The target was an AraC-type arabinose-binding/dimerisation domain-containing protein from a marine metagenome.

Target sequence: MFLIDRVKFPFNLTLHKILVSDLDDLHDHPWNYSTLILKGGYWEHTVNGKHWCGPGHFRICKAKDLHRLELSKDKDGKDIPCWSLFFMGKHQHDWGFVKNGEWINNKKYLKEKYD

Starting nanobody, numbered sequentially rather than by an antibody scheme: EVQLVESGGGLVQAGGFLRLSCELRGSISSLNVMAWFRQAPGKEREFVAGMKDPFYEVEFVKGRFTISRDNAKSTVYLQMSSLKPEDTAIYFCARLYSYFVSLDSSDYDYWGRGTQVTVSS

Predicted complex (target, then binder):
Amino acid sequence: MFLIDRVKFPFNLTLHKILVSDLDDLHDHPWNYSTLILKGGYWEHTVNGKHWCGPGHFRICKAKDLHRLELSKDKDGKDIPCWSLFFMGKHQHDWGFVKNGEWINNKKYLKEKYD
Amino acid sequence: EVQLVESGGGLVQAGGFLRLSCELRGSISSLNVMAWFRQAPGKEREFVAGMKDPFYEVEFVKGRFTISRDNAKSTVYLQMSSLKPEDTAIYFCARLYSYFVSLDSSDYDYWGRGTQVTVSS
């Protein structure tokens, strides 16, 4: 039982259940953030390579850090969900994806990808 | 034109269960963030749960409510369990065209009319 009764935290705190790996293109974020993995795990892909992040892994990230997350797979090839605590900072900037070396605003990228 | 149609509210005894439904009518997109908010009398609208189809689900730290979806019906559900009188509120479905779930109700573009949930002791 990993869900926590509400305690007044000094920052925005959510429980994330990550169900599917990120898209292939790296993306940034509109805020600085921190994350703590509670269960499961993933490979975090960055411009410098990829790193395994398992339970107990904590990181502090800047909004412009590029990444994508790749979940582990079970024996049937299905993604294994990852639970994490997620602290978001203030909204700073628009965010987007990098494709073929070009930064593309999220709304334009997602519209092209899914429309 | 996008419409959100909630259903499934009603009167239920404490400890009971309810399943709220939110049908998205109009444009169908897997890019939508869908979220449930609730508003009790005299209170501000608060985030309950949300999801970014198909990538992740976000729940507020109460632990008793689970968000899910049925792609074939373009419907998002809120499964409510172990209901308490304090859960009495109008529950709203909301939509945001974004990659990230937002906890701030002012970010959401489209809202349903809401469905009343009343939990008696």

Every structure and outcome here came from computational prediction, and none was confirmed by experiment.

## Step 1: positions 97 and 99

We began in the binder's CDR3, with Y to L at position 97 and Y to D at position 99. The variant was predicted to bind worse, so the starting design remained the reference. Y97 had only grazed the target, but Y99 had hydrogen-bonded to target D22 and packed against H27, W95, F97 and L110. The variant had no reliable pose. Aspartate plausibly suited this site poorly, removing a ring and bringing negative charge near D22.

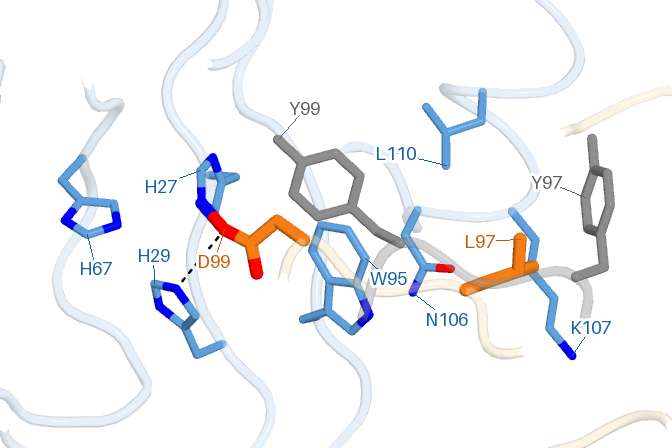
Y to D at position 99 and Y to L at position 97 near target H27, W95 and L110, with old side chains gray, new ones orange and target residues blue. Throughout, dashed lines are the polar contacts of just the one model drawn; only those that persist from model to model count as bonds in the text.

## Step 2: positions 30, 52 and 97

Next came S to R at position 30, K to S at position 52 and Y to R at position 97. Together they were expected to enhance affinity greatly, and this became the reference. In CDR1, R30 only brushed the target, as the serine had, and CDR2 position 52 made no steady contact either way. R97, however, packed on target L110 and Y114 and formed a salt bridge with D115. Arginine's long stem and charged tip seemed a good match, though its share was not isolated. Elsewhere, binder Y56 gained a hydrogen bond to target D22, while Y99 lost its own and CDR2 lost backbone bonds to target L15 and V20.

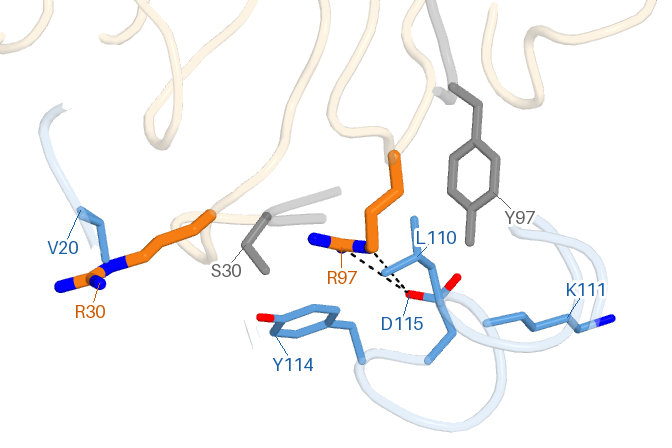
Y to R at position 97 and S to R at position 30, with target V20, L110, Y114 and D115.

## Step 3: positions 31 and 59

With L to K at position 31 and E to N at position 59, the design scored far below the reference and could not be placed with confidence. Binder L31 had rested on target L110 and Y114, and E59 on M1. A charged lysine may have been unwelcome on that hydrophobic helical patch.

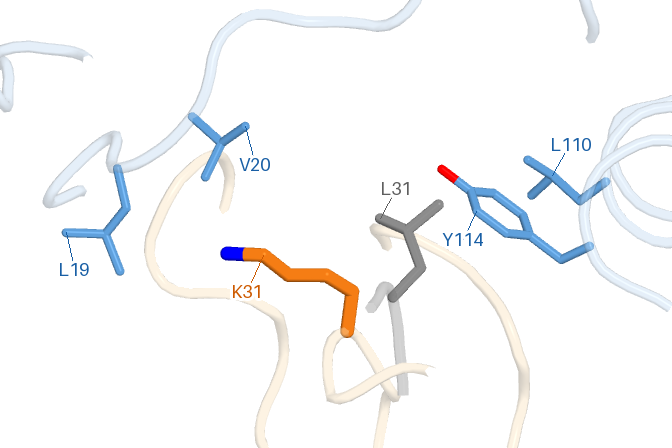
L to K at position 31, laid onto the earlier pose, near target L110 and Y114.

## Step 4: positions 56 and 97

Y to S at position 56 and R to S at position 97 were expected to reduce affinity sharply. No dependable pose emerged. Serine was probably too short to replace either Y56, which had reached target I18 and D22, or R97, with its salt bridge to D115.

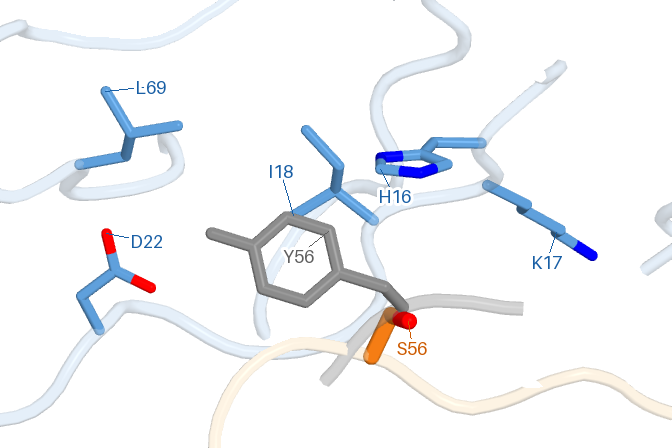
Y to S at position 56, with target H16, I18 and D22.

## Step 5: positions 31 and 103

Combining L to N at position 31 with L to F at position 103 gave a design expected to be a weaker binder. N31 kept contact with target Y114 and hydrogen-bonded to it, but lost the leucine's packing on L110. In CDR3, F103 added target N12 to the existing contact with R6, while binder V61 left target L3. The new contacts apparently did not repay the lost hydrophobic packing.

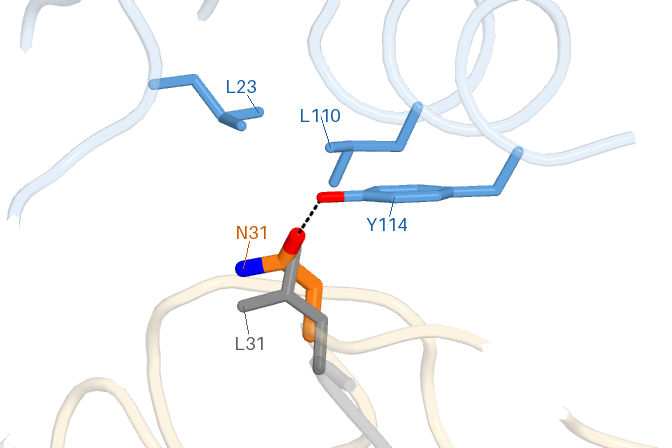
L to N at position 31, beside target L23, L110 and Y114.

## Step 6: positions 56 and 97

This step made Y to R at position 56 and R to Y at position 97, and the result was predicted to bind much worse. Its placement was uncertain. Tyrosine could not keep the salt bridge to target D115, and arginine at 56, though complementary to D22 in charge, lacked the ring that had lain on I18.

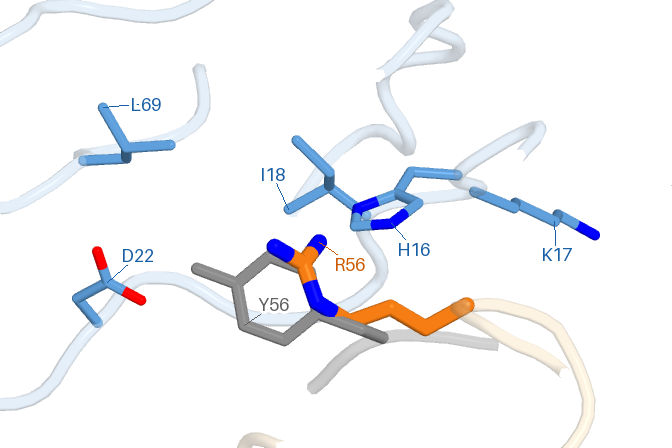
Y to R at position 56, laid onto the earlier pose, near target I18 and D22.

## Step 7: positions 56, 97 and 107

Y to R at position 56, R to M at position 97 and D to W at position 107 scored far below the reference, without a credible pose. Methionine offered a long stem but no charge for target D115. Binder D107, in CDR3, had formed a salt bridge with target K107, so this variant removed charge pairing at both sites.

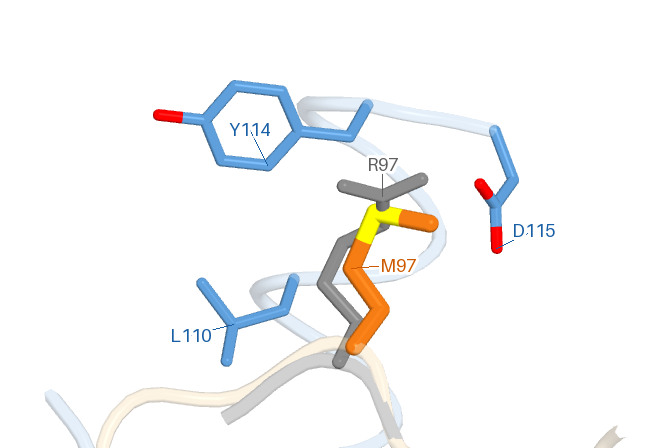
R to M at position 97, laid onto the earlier pose, with target L110, Y114 and D115.

## Step 8: positions 58, 98 and 107

We then tried V to L at position 58, S to G at position 98 and D to E at position 107. The set was expected to reduce affinity greatly, and left the pose unresolved. Binder V58 had packed on target T14 and H16, S98 had barely reached W95 and L110, and glutamate preserved the charge facing K107. The contacts did not explain so large a loss from such modest changes.

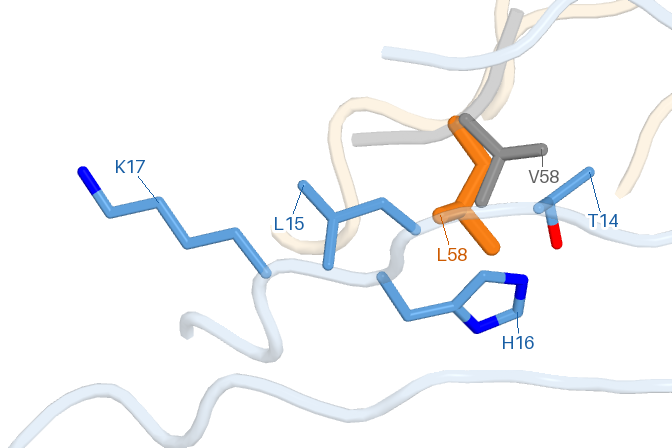
V to L at position 58, laid onto the earlier pose, against target T14 and H16.

## Step 9: positions 55 and 103

F to N at position 55, with L to F at position 103, was expected to make a much weaker binder. There was no trustworthy pose. Binder F55 had bonded through its backbone to target L19 and packed on V20 and L23, which a small polar side chain would probably cover poorly. F103, replacing a leucine that touched target R6, may also have contributed.

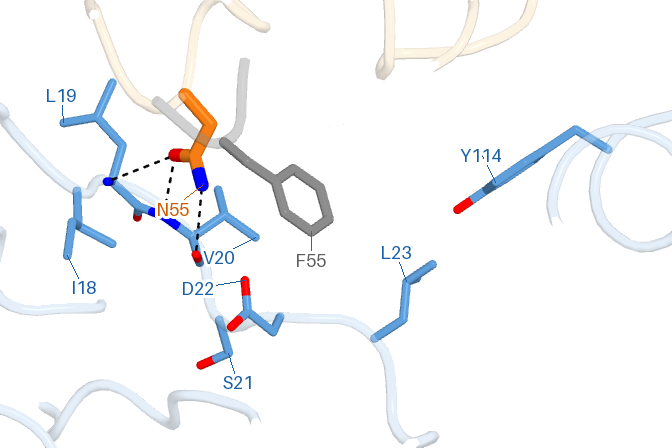
F to N at position 55, near target L19, V20 and L23.

## Step 10: positions 31 and 107

The design carrying L to Q at position 31 and D to I at position 107 was predicted to bind far worse, with no settled position on the target. Glutamine brought polarity to the site facing target L110 and Y114, and isoleucine could not pair with K107. Either could have been costly.

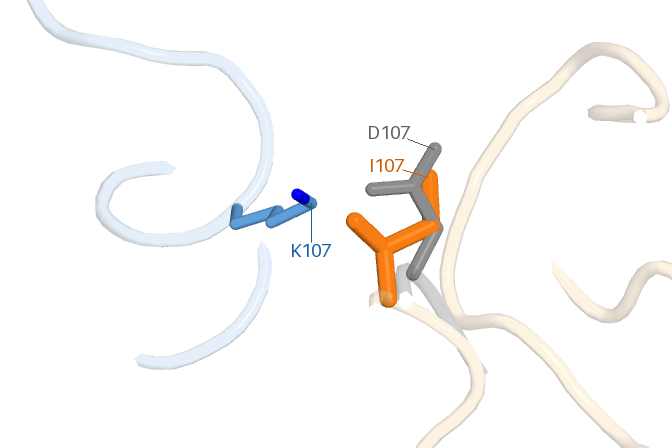
D to I at position 107, laid onto the earlier pose, opposite target K107.

## Step 11: positions 54 and 59

In CDR2, P to Y at position 54 and E to F at position 59 scored about level with the reference, which was retained. The proline had skimmed target L19 and V20, whereas Y54 made a backbone hydrogen bond to L19, packed on V20 and bonded to D22. F59 met target R6 and T14 instead of M1. The pose shifted, and binder F55 moved from target L19 and V20 to H16 and I18, so contacts seemed to be traded rather than added.

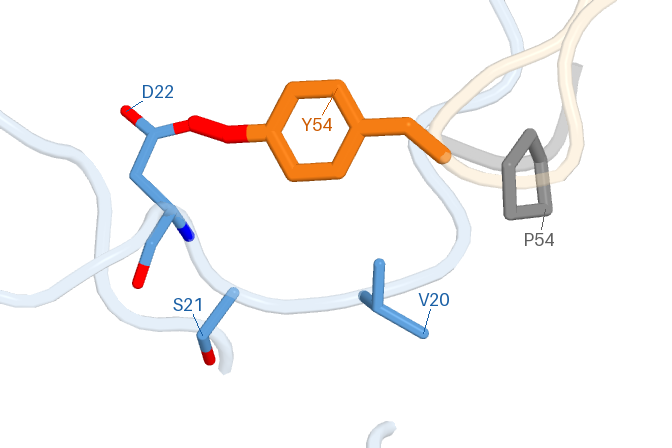
P to Y at position 54, with target V20, S21 and D22.

## Step 12: positions 31, 55 and 99

L to F at position 31, F to Y at position 55 and Y to R at position 99 were together expected to reduce affinity severely. No convincing pose remained. Binder Y99 had bonded to the backbone of target L23 and packed among L23, H27, W95 and F97, a largely aromatic site that arginine may have fitted badly. The other changes also disturbed hydrophobic contacts, so the cause stayed open.

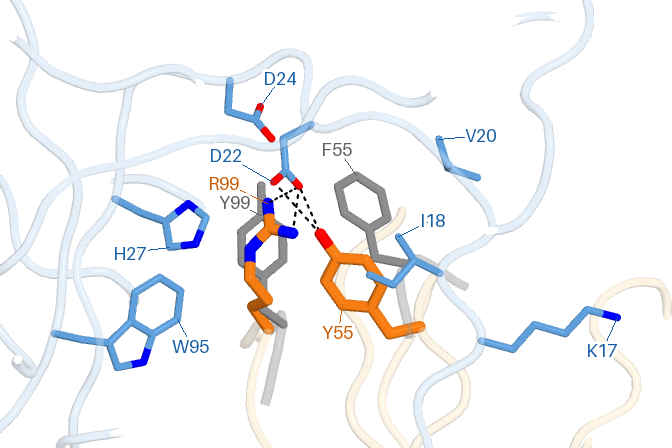
Y to R at position 99 and F to Y at position 55, with target V20, D22, H27 and W95.

## Step 13: positions 97, 98 and 107

R to S at position 97, S to I at position 98 and D to Y at position 107 scored far below the reference. The model could not place this variant reliably. It lacked the charges that had paired with target D115 and K107, and extra bulk at the lightly engaged position 98 evidently did not compensate.

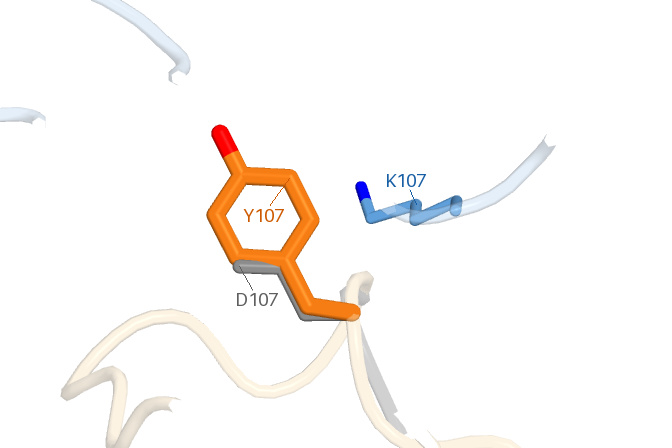
D to Y at position 107, laid onto the earlier pose, facing target K107.

## Step 14: positions 59 and 100

With E to I at position 59 and F to L at position 100, the design was predicted to bind far better and became the reference. The pose shifted. Where E59 had touched target M1, I59 packed on L15 and formed a backbone hydrogen bond with it. Binder V61 gained a backbone bond to target L13, and F55 regained one to V20, suggesting more extensive pairing along the target's strand. In CDR3, L100 kept target H29 and W95 but gave up P30 and W31. The improved pairing offered a plausible explanation, though neither change was tested alone.

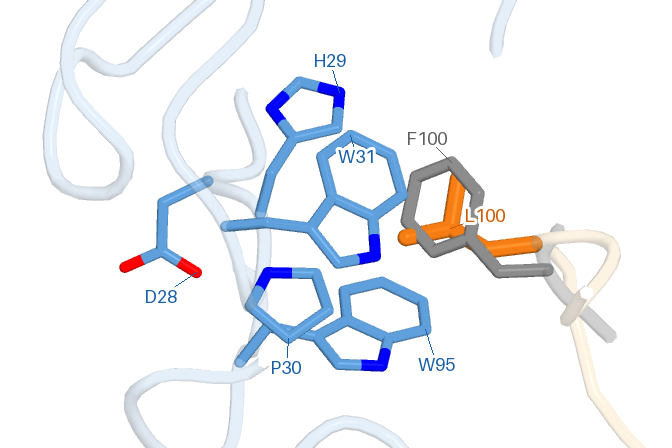
F to L at position 100, among target H29, P30, W31 and W95.

## Step 15: positions 31 and 59

L to Y at position 31 and I to T at position 59 yielded what was expected to be a far weaker binder. Y31 added target L23 to its contacts with L110 and Y114, but the pose moved. T59 bonded to the backbone of target M1 instead of L15, and binder V61 also lost its packing on L15. Threonine kept isoleucine's branching, but was perhaps too small and polar to hold that alignment.

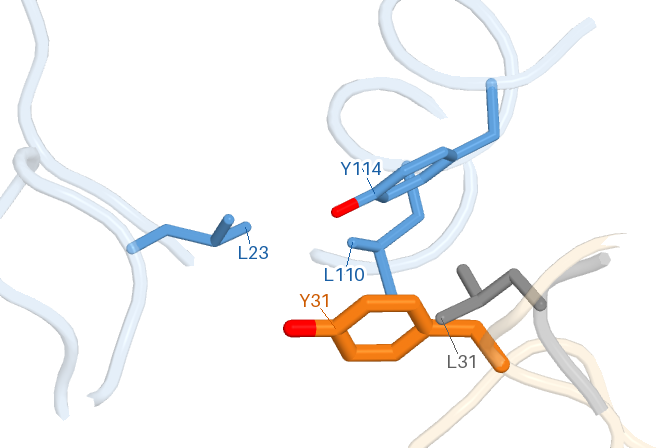
L to Y at position 31, with target L23, L110 and Y114.

## Step 16: positions 54, 59 and 100

P to Y at position 54, I to L at position 59 and L to I at position 100 were predicted to bind much worse in combination. In a shifted pose, Y54 took over the backbone bond to target L19, and binder F55 lost its bonds to L19 and V20. L59 merely grazed target T14, while I100 exchanged H29 for P30. The resemblance to step 11 suggested that Y54 pushed CDR2 out of register.

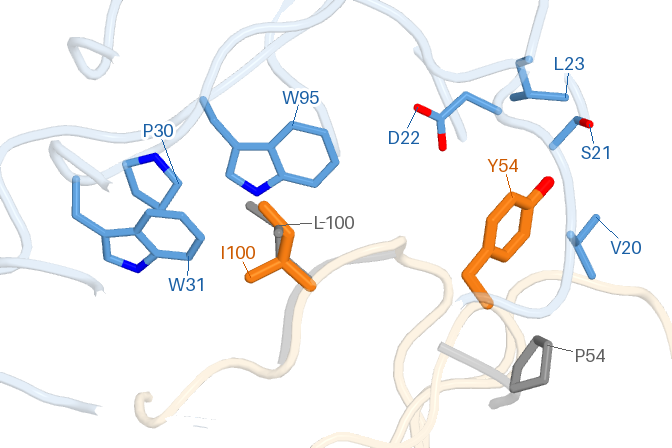
P to Y at position 54 and L to I at position 100, with the old binder laid onto the new pose, near target V20, D22, P30 and W95.

## Step 17: positions 55 and 59

F to W at position 55 and I to L at position 59 were expected to enhance affinity, and the variant became the reference. W55 kept the backbone bonds to target L19 and V20 and the packing on V20 and L23, while its larger ring also reached Y114. That extra reach was the likelier source of the gain, since L59 reproduced isoleucine's contacts with target L15. Leucine alone therefore seemed unlikely to explain step 16.

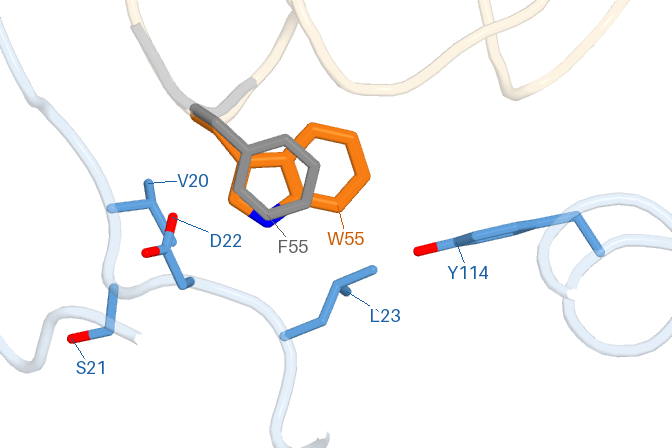
F to W at position 55, with target V20, L23 and Y114.

## Step 18: positions 99 and 100

Y to D at position 99 and L to W at position 100 scored far below the reference, with no well-defined pose. Aspartate could not replace tyrosine's packing on target L23, W95 and L110, and probably repelled D22. Tryptophan may also have crowded the space beside target H29 and W95.

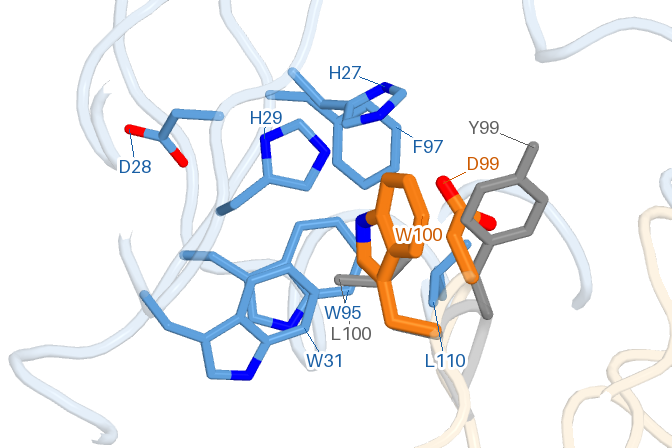
Y to D at position 99 and L to W at position 100, near target H27, H29, W95 and L110.

## What the predictions favored

The best design came from step 17. It carried R30, S52, W55, L59, R97 and L100, had a confidently modelled interface, and was predicted to bind far better than the start.

Final sequence: EVQLVESGGGLVQAGGFLRLSCELRGSISRLNVMAWFRQAPGKEREFVAGMSDPWYEVLFVKGRFTISRDNAKSTVYLQMSSLKPEDTAIYFCARLRSYLVSLDSSDYDYWGRGTQVTVSS

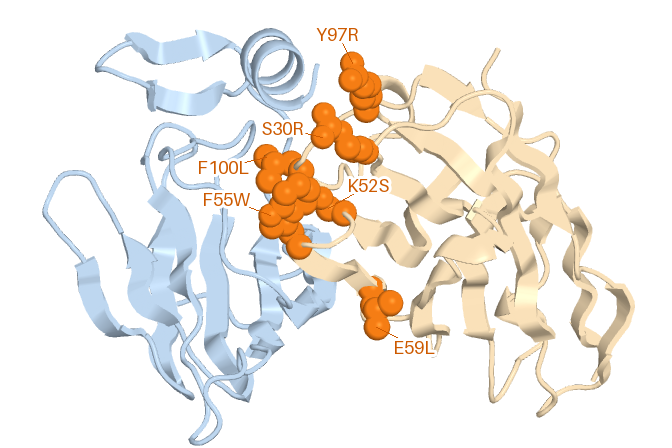
The final complex, with the target pale blue, the binder pale orange and side chains that differ from the start as orange spheres.

Above all, the predictions favored a binder whose backbone paired with the target's strand and adjoining loop: binder V61 with target L13, L59 with L15, E57 with K17, and W55 with L19 and V20. This went with isoleucine or leucine at 59, valine at 58 against target T14 and H16, proline at 54, and a large hydrophobic ring at 55 spanning target V20, L23 and Y114.

Around that core, they favored leucine at binder position 31 for target L110 and Y114, arginine at 97 for D115, tyrosine at 99 for D22, L23 and W95, and leucine at 100 beside H29 and W95. Binder Y56, L103 and D107 were also best left in place, although the salt bridge from D107 was not among the final contacts.

They disfavored polar or aromatic replacements at 31, small polar residues at 55 or 59, charge at 99, loss of the arginine at 97, and changes that pulled CDR2 out of register, even when these added local contacts. Because every step combined changes, each of these preferences remained an inference.